# Substitutions in a minibinder for a LytR/CpsA/Psr domain

The target is a LytR/CpsA/Psr regulator C-terminal domain-containing protein from Streptomycetaceae.

Target sequence: MTTAPDQTADPSAQVAVTLDGCGKEDARTVLTALNSSFPSDRADDDAPADDDSGLPTVWTATYDVSTTLGLPGPARLTEPVTVTAQGGYRAVDRLRESLSEAFAVRVIGTAAGDQEQEARLRLENQ

Starting binder sequence: SYEKELEKALRKKFIELSGVPDEEFFQKLLKFFLKILGLRGKPPSILQALRFFKTYYRIIKKNQ

Computed backbone of the complex, before any changes:
Amino acid sequence: MTTAPDQTADPSAQVAVTLDGCGKEDARTVLTALNSSFPSDRADDDAPADDDSGLPTVWTATYDVSTTLGLPGPARLTEPVTVTAQGGYRAVDRLRESLSEAFAVRVIGTAAGDQEQEARLRLENQ
Amino acid sequence: SYEKELEKALRKKFIELSGVPDEEFFQKLLKFFLKILGLRGKPPSILQALRFFKTYYRIIKKNQ
């Protein structure tokens, strides 16, 4: 149960976010929207160029949803983006709620644990 | 050091997720995963890195 906003940091308020299935332009758009809403551990970086690994490229960030910075600004995607959010139940829901302000958000998968959930989200233009 | 502790933690997680040691695949995965993490302004905590690694491993296995 969350108490007043001036409580000490709550580890369950942190959400690990991974983006995949998209190019760097769309990843930047989604991360920018989240950065407008919550503090993050990610600087404004580009994804690496593809290498010879053959492994898919992803973008990662951690958000602290106990602090709200604002609402996402207008945002447009060129193609759907897959977001995997992992954290406490309320924190993941709060992050999904924020994304819904800028995008159409569909839950395409979930995994539940004792104290945290993982939600896979498909983001499209509204 | 952070790098030594991270690799140790990731190797343990890899074995947990895969069920078998596969050092060649682990090294390939580790190299690219560290490149992805290196694009951040600061490194994630070990706990957060493990969360990202689990998700990344799942993405890779889905695409195999």

All structures and binding changes described here are computed predictions, not laboratory measurements.

## Trial 1: K42H

The starting design is the current lead. Its loop residue K42, which rests against target D41, becomes histidine. Is this version a better binder?

Result: No, the two are predicted to be on par, and the lead stays. H42 only grazes D41, suggesting that the lysine's contact with this acidic residue adds little.

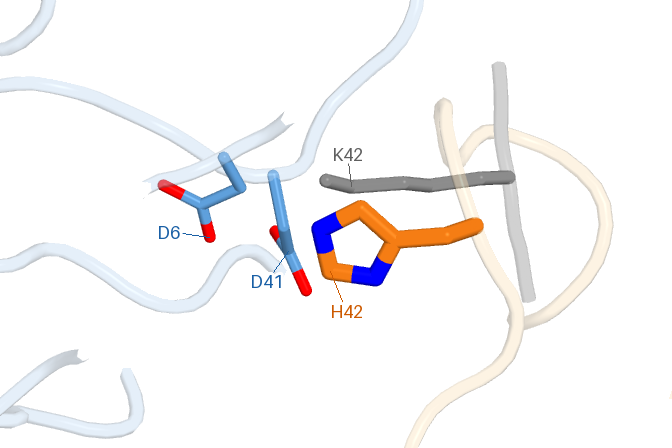
K42H, with the old side chain in gray, the new one in orange, and target D6 and D41 in blue. Only one of the repeated predictions is pictured each time, with dashes for its possible hydrogen bonds; the discussion ignores those that don't recur across predictions.

## Trial 2: L29R and K42H

K42H is now paired with arginine in place of L29, a helix 2 residue that brushes target L55. Is the binder better, worse or equivalent?

Result: A worse binder, by prediction. Both new residues make only faint contact, and binder K28 loses its hold on target S53 and L55. Since K42H alone is neutral, L29R is the likelier cause, perhaps by unsettling the neighboring lysine.

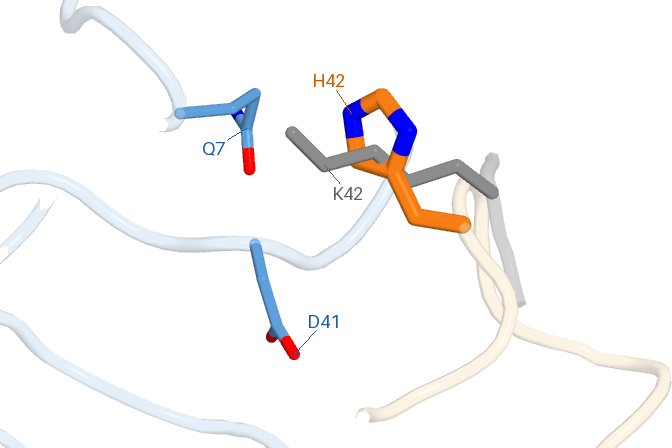
K42H beside target Q7 and D41.

## Trial 3: K35Y

Tyrosine replaces K35, a helix 2 residue just within reach of target P48 and D51. What happens to complex formation?

Result: It is predicted to be essentially unaffected. Y35 lies against target P48 and A49 and hydrogen-bonds to the P48 backbone. Losses elsewhere, including the bond from binder Y56 to target P56, may cancel the gain.

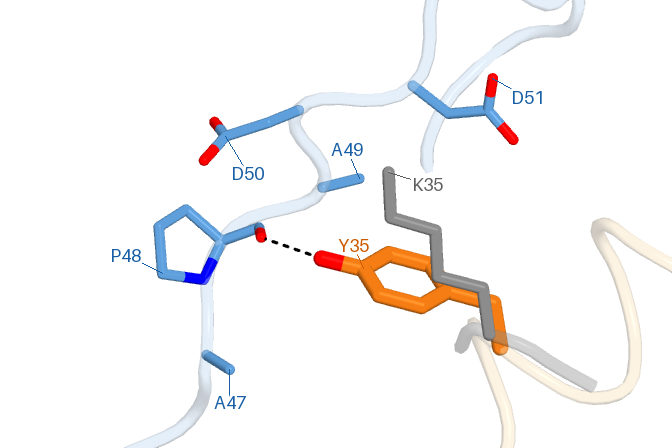
K35Y with target residues A47 through D51.

## Trial 4: L29I and T55F

Binder L29, which skims target L55, becomes isoleucine. In helix 3, T55 sits against target T18 and T84 and hydrogen-bonds to Q86; it becomes phenylalanine. Does the pair improve on the current lead?

Result: No, predicted binding is far poorer, with no reliable placement on the target. A bulky ring that cannot make threonine's hydrogen bond plausibly fits this polar site badly, though neither substitution is tested alone.

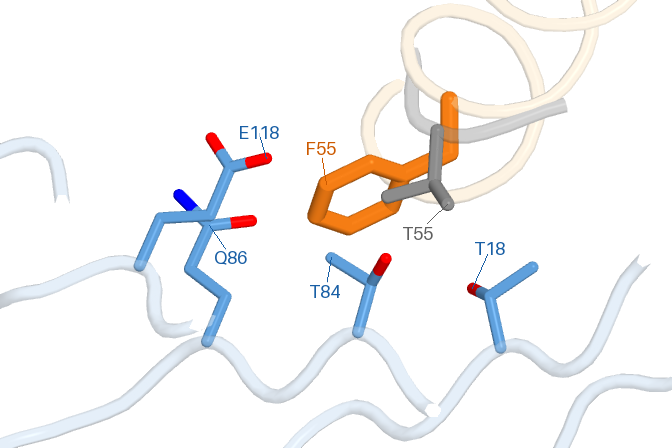
T55F with target T18, T84, Q86 and E118.

## Trial 5: I59H

I59 in helix 3 leans on target D20 and P56. Does histidine here make a better, worse or equivalent binder?

Result: A worse binder is predicted, and its position is too uncertain to read contacts from. A polar ring may cover the target's proline less well than isoleucine's hydrocarbon does.

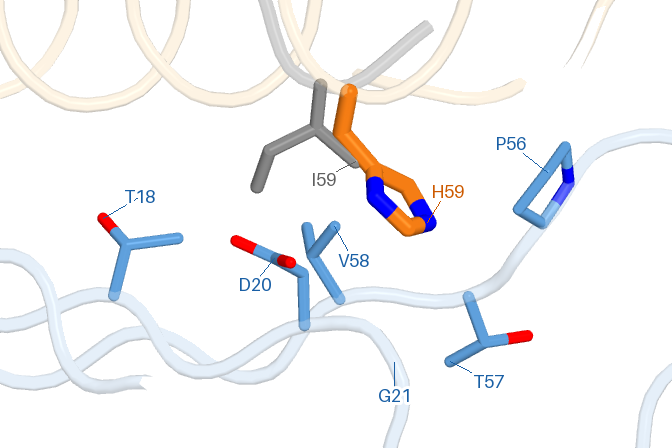
I59H near target T18, D20, P56 and V58.

## Trial 6: R51Y and I59A

R51 in helix 3 lies across target A16 and Q86 and forms a salt bridge with E116. It becomes tyrosine, while binder I59, over target D20 and P56, becomes alanine. How does complex formation respond?

Result: It is predicted to be strongly disfavored, and no dependable arrangement emerges. Tyrosine lacks the charge for a salt bridge, and alanine offers little packing surface. Either or both could be responsible.

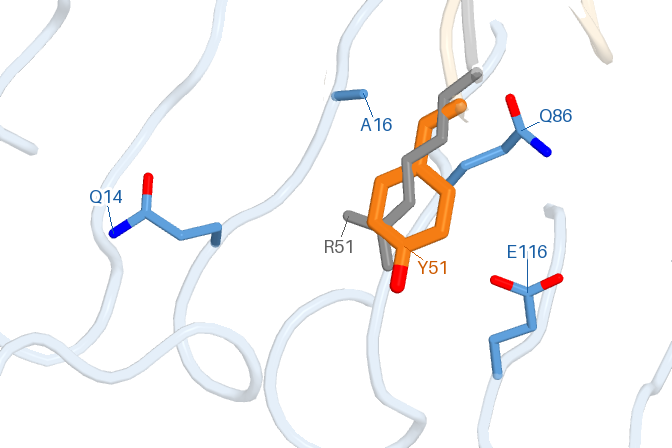
R51Y with target Q14, A16, Q86 and E116.

## Trial 7: L39Y and R40H

Two binder loop residues change. L39, against target A47 and P48, becomes tyrosine. R40, which forms a salt bridge with target D41 and hydrogen-bonds to T60, becomes histidine. Is this a better binder than the current lead?

Result: No, they are modelled as on par. Y39 has no stable contact, and H40 merely brushes target D46. New contacts may compensate, including a hydrogen bond from the binder's I36 backbone to target R42.

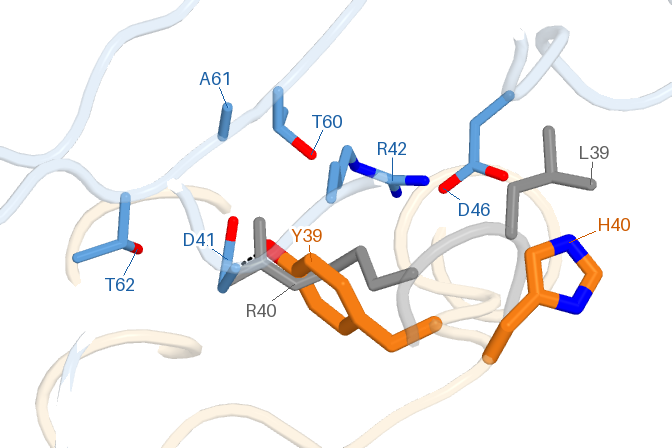
L39Y and R40H, with the old binder overlaid on the new pose, near target D41, R42, D46 and T60.

## Trial 8: I60V

I60 in helix 3 rests on target L55 and P56. Valine keeps its branched shape with one carbon fewer. Better, worse or equivalent?

Result: A far better binder is predicted, and it becomes the current lead. V60 keeps the same partners, while binder R40 gains packing against target A61 and a hydrogen bond to T62. The binder may seat itself differently, but the contacts do not fully explain so large a gain.

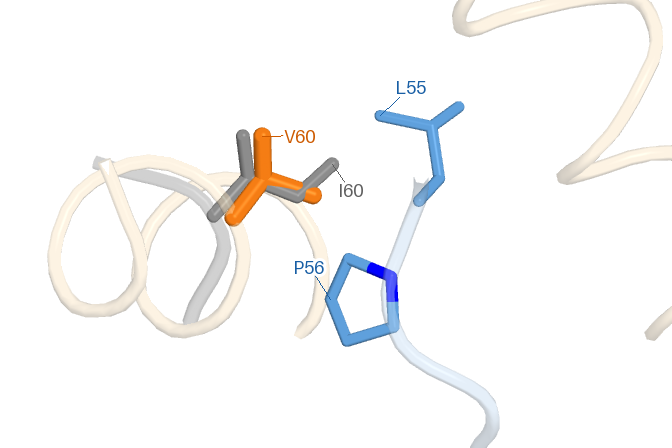
I60V against target L55 and P56.

## Trial 9: Y56L

Y56 in helix 3 covers target P56 and V58 and hydrogen-bonds to the P56 backbone. What does leucine here do to complex formation?

Result: Formation is predicted to be strongly disfavored. L56 retains only the V58 contact. Hydrophobic character alone seems insufficient, probably because engaging P56 takes tyrosine's long ring and hydroxyl.

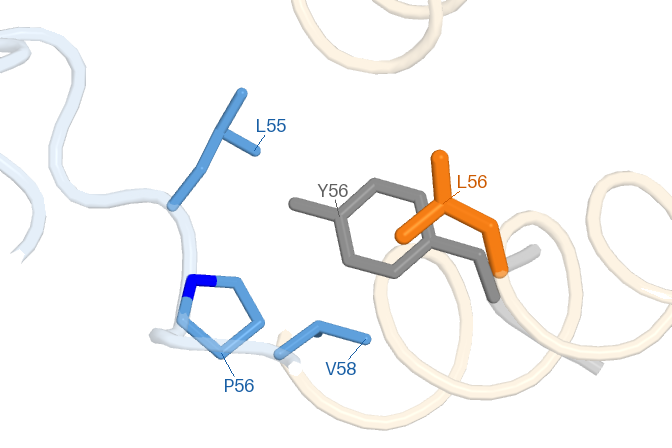
Y56L with target L55, P56 and V58.

## Trial 10: Y56I and R58M

The same tyrosine becomes isoleucine. Methionine also replaces R58, a helix 3 residue that pairs with target E118 near the like-charged R120. Does this version bind better than the current lead?

Result: No, it is predicted to bind far more poorly. I56 touches target V58 but not P56, and M58 finds no lasting partner. The resemblance to Y56L points to the missing tyrosine, although R58M may contribute.

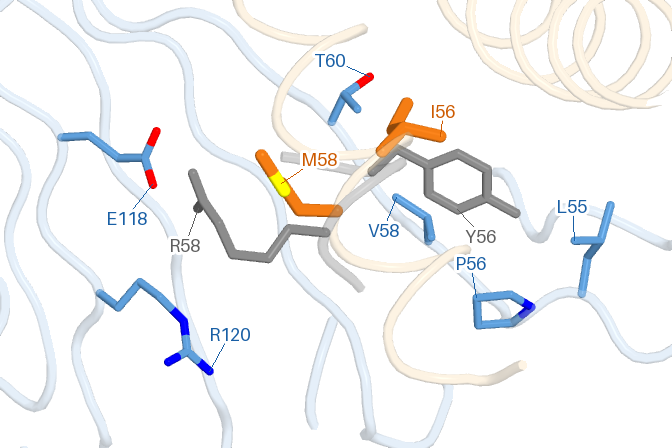
Y56I and R58M with target P56, V58, E118 and R120.

## Trial 11: I36L

In the current lead, I36 of helix 2 contacts target P48 and V58. Is its isomer leucine better, worse or equivalent?

Result: Worse, in computed binding. L36 keeps P48 but loses V58. The two side chains are equal in size, so the position of the branch probably matters for meeting this target strand.

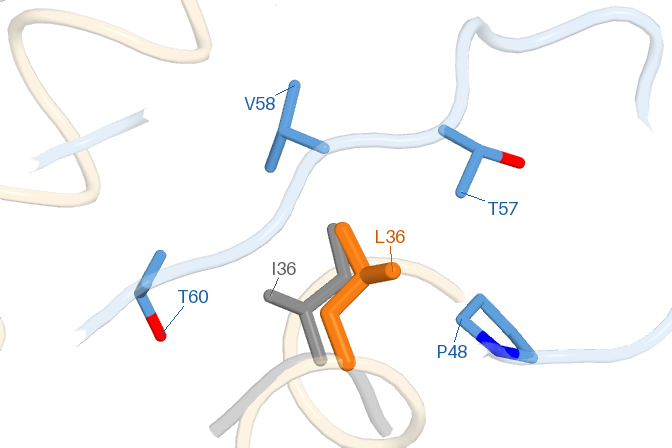
I36L with target P48, T57, V58 and T60.

## Trial 12: F32K and L39N

F32 in helix 2, now against target P48 and L55, becomes lysine. Binder loop residue L39, against target A47 and P48, becomes asparagine. What is the effect on complex formation?

Result: Formation is predicted to be favored, and both substitutions join I60V in the current lead. K32 lies along target L55 and T57 and hydrogen-bonds to T57, while N39 lightly touches the target loop around R42 to D46. Lysine's hydrocarbon stem and polar tip may suit its mixed surroundings, but the credit belongs to the pair.

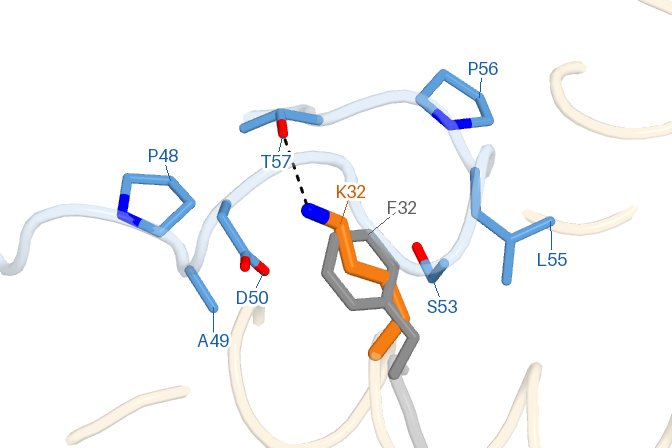
F32K near target P48, S53, L55 and T57.

## Trial 13: V60F

Binder V60, on target L55 and P56, becomes the much larger phenylalanine. Is this a better binder?

Result: No, it is predicted to match the current lead, so valine stays. F60 keeps both partners, and binder F25 now reaches target L55. The site apparently has room, so small size alone cannot explain valine's advantage over isoleucine.

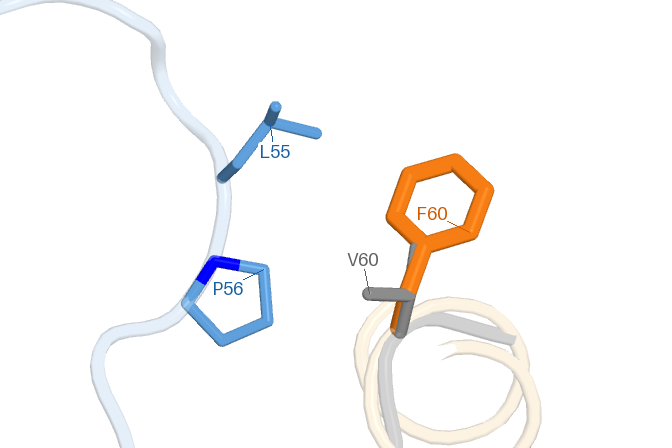
V60F against target L55 and P56.

## Trial 14: L37Y

L37 in helix 2 makes only glancing contact with target R42 and T60. Is tyrosine here better, worse or equivalent?

Result: A far worse binder is predicted. Y37 still hardly meets T60, but binder K32 lets go of target T57, and binder Y56 no longer packs against target P56. The larger ring may act indirectly, disturbing how the helices sit.

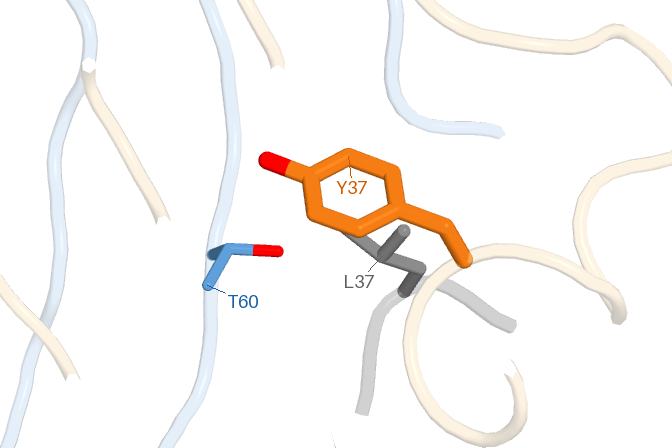
L37Y beside target T60.

## Trial 15: K28I and K35E

Two helix 2 lysines change. K28, which lies on target S53 and L55 and hydrogen-bonds to the S53 backbone, becomes isoleucine. K35, with no consistent partner, becomes glutamate. How does complex formation fare?

Result: It is predicted to be disfavored. I28 only skims L55, and E35 brings negative charge close to target D51. The lost bond and the added repulsion are both plausible causes.

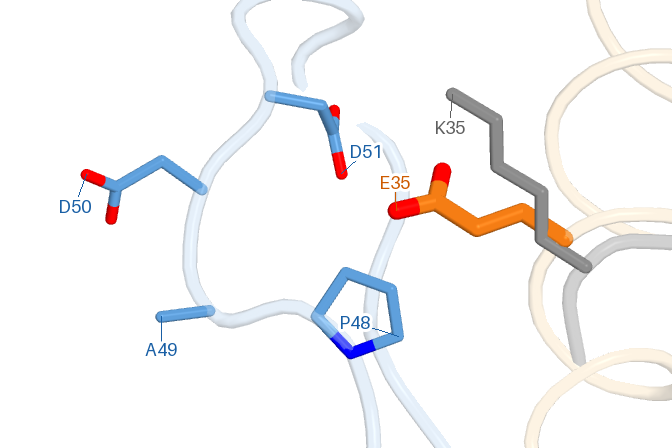
K35E with target P48, A49, D50 and D51.

## Trial 16: K42V

Binder loop residue K42 has no persistent target contact in the current lead. Does valine here give a better binder?

Result: No, a poorer one is predicted. V42 also stays clear of the target, while packing is lost between binder R40 and target D41, and between binder I59 and target V58. Direct contacts offer no explanation; branched valine may alter the loop's shape.

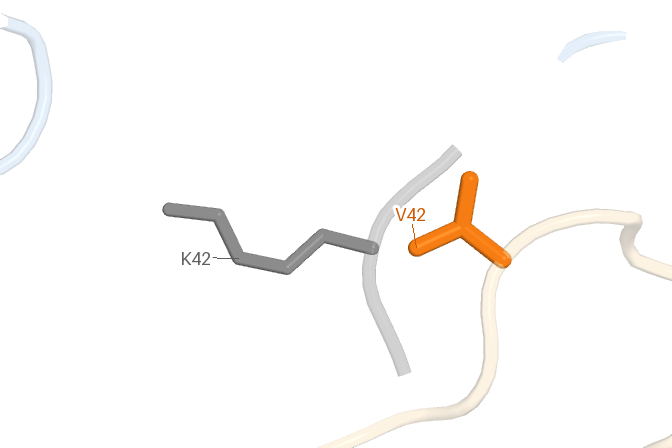
K42V, with no target residue near enough to draw.

## Trial 17: F52L

F52 in helix 3 sits on target strand residues A16, T60 and A61. Is leucine better, worse or equivalent?

Result: Equivalent in predicted binding, so phenylalanine stays. L52 keeps A16 and T60, and binder I36 and Q48 gain contacts with target T60 and T62, respectively. A smaller hydrophobic residue seems adequate here.

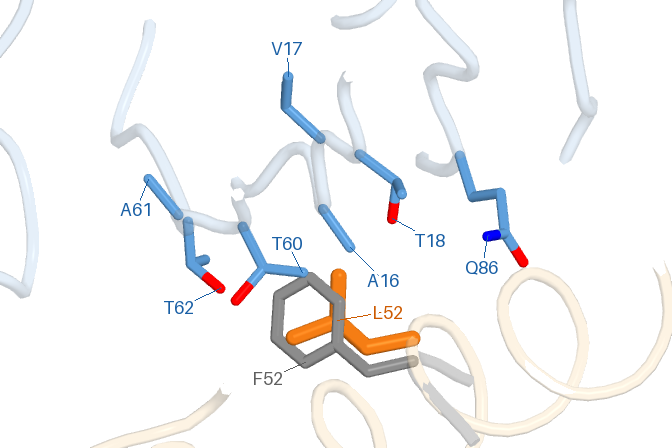
F52L with target A16, T18, T60 and A61.

## Trial 18: K32L and N39D

Binder K32, which contacts target L55 and hydrogen-bonds to T57, becomes leucine. Binder N39, at the fringe of the target loop bearing D44 and D46, becomes aspartate. What follows for complex formation?

Result: It is predicted to be strongly disfavored. L32 keeps only L55, D39 rests on target P48, and binder K28 loses its bond to target S53. Leucine's inability to bond to T57 and aspartate's charge near an acidic loop could each contribute.

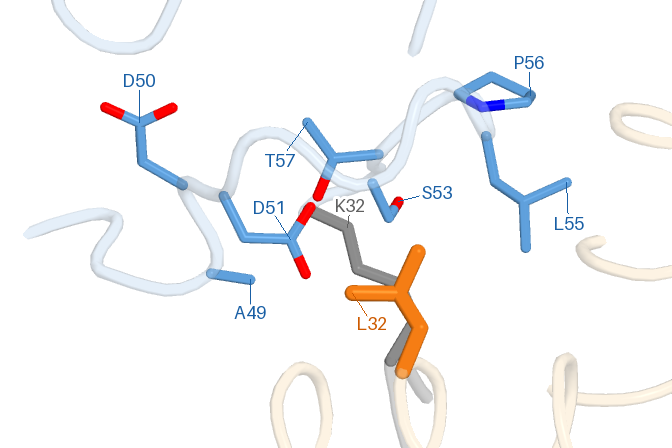
K32L near target D51, S53, L55 and T57.

## Trial 19: R58E

R58 in helix 3 forms a salt bridge with target E118, and glutamate reverses its charge. Is this version a better binder than the current lead?

Result: No, the two are predicted to be on par, and arginine stays. E58 sits near the like-charged E118 at no evident cost, perhaps because water screens these charges.

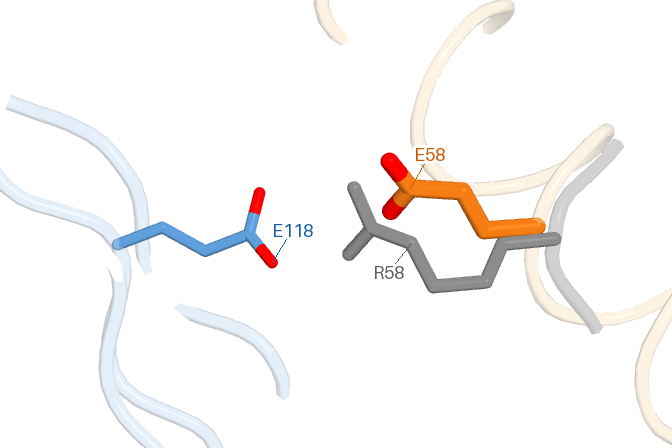
R58E beside target E118.

## What this target wants from a binder

The best design overall comes from trial 12. It carries F32K, L39N and I60V, ranks far above the start in predicted binding, and has a confidently modelled interface.

Final binder sequence: SYEKELEKALRKKFIELSGVPDEEFFQKLLKKFLKILGNRGKPPSILQALRFFKTYYRIVKKNQ

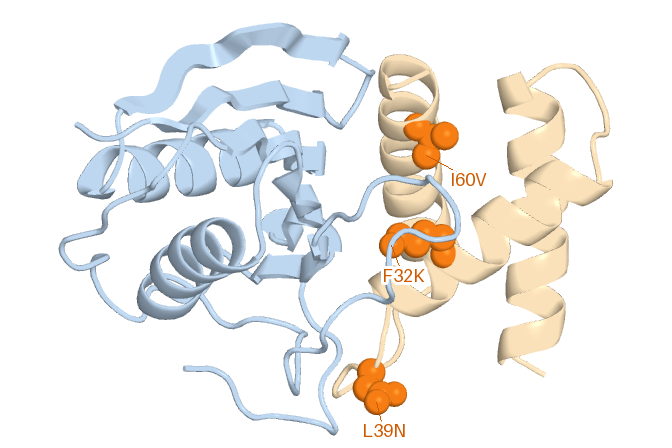
The final complex, with the target in pale blue, the binder in pale orange, and side chains that differ from the start as orange spheres.

The predictions favor well-shaped hydrophobic cover for target L55, P56 and V58. On the binder, that means tyrosine at 56, which adds a hydrogen bond to the target backbone, isoleucine at 36 and 59, and valine or phenylalanine at 60. Either phenylalanine or leucine serves at 52, over target A16 and T60.

Around this patch, the predictions favor polar partners: binder K28 for target S53, K32 for T57, T55 for Q86 and R51 for E116, with neutral asparagine at 39. These preferences rest on paired substitutions and are less certain. The salt bridges of binder R58 and, more tentatively, R40 appear dispensable.

The predictions argue against aliphatic replacements for Y56, leucine at 36, tyrosine at 37, valine at 42 and histidine at 59. Arginine at 29, a bulky ring at 55 and acidic residues facing the target's aspartate-rich loop are also suspect. Even positions that scarcely meet the target deserve care, since they may hold the contacting residues in place.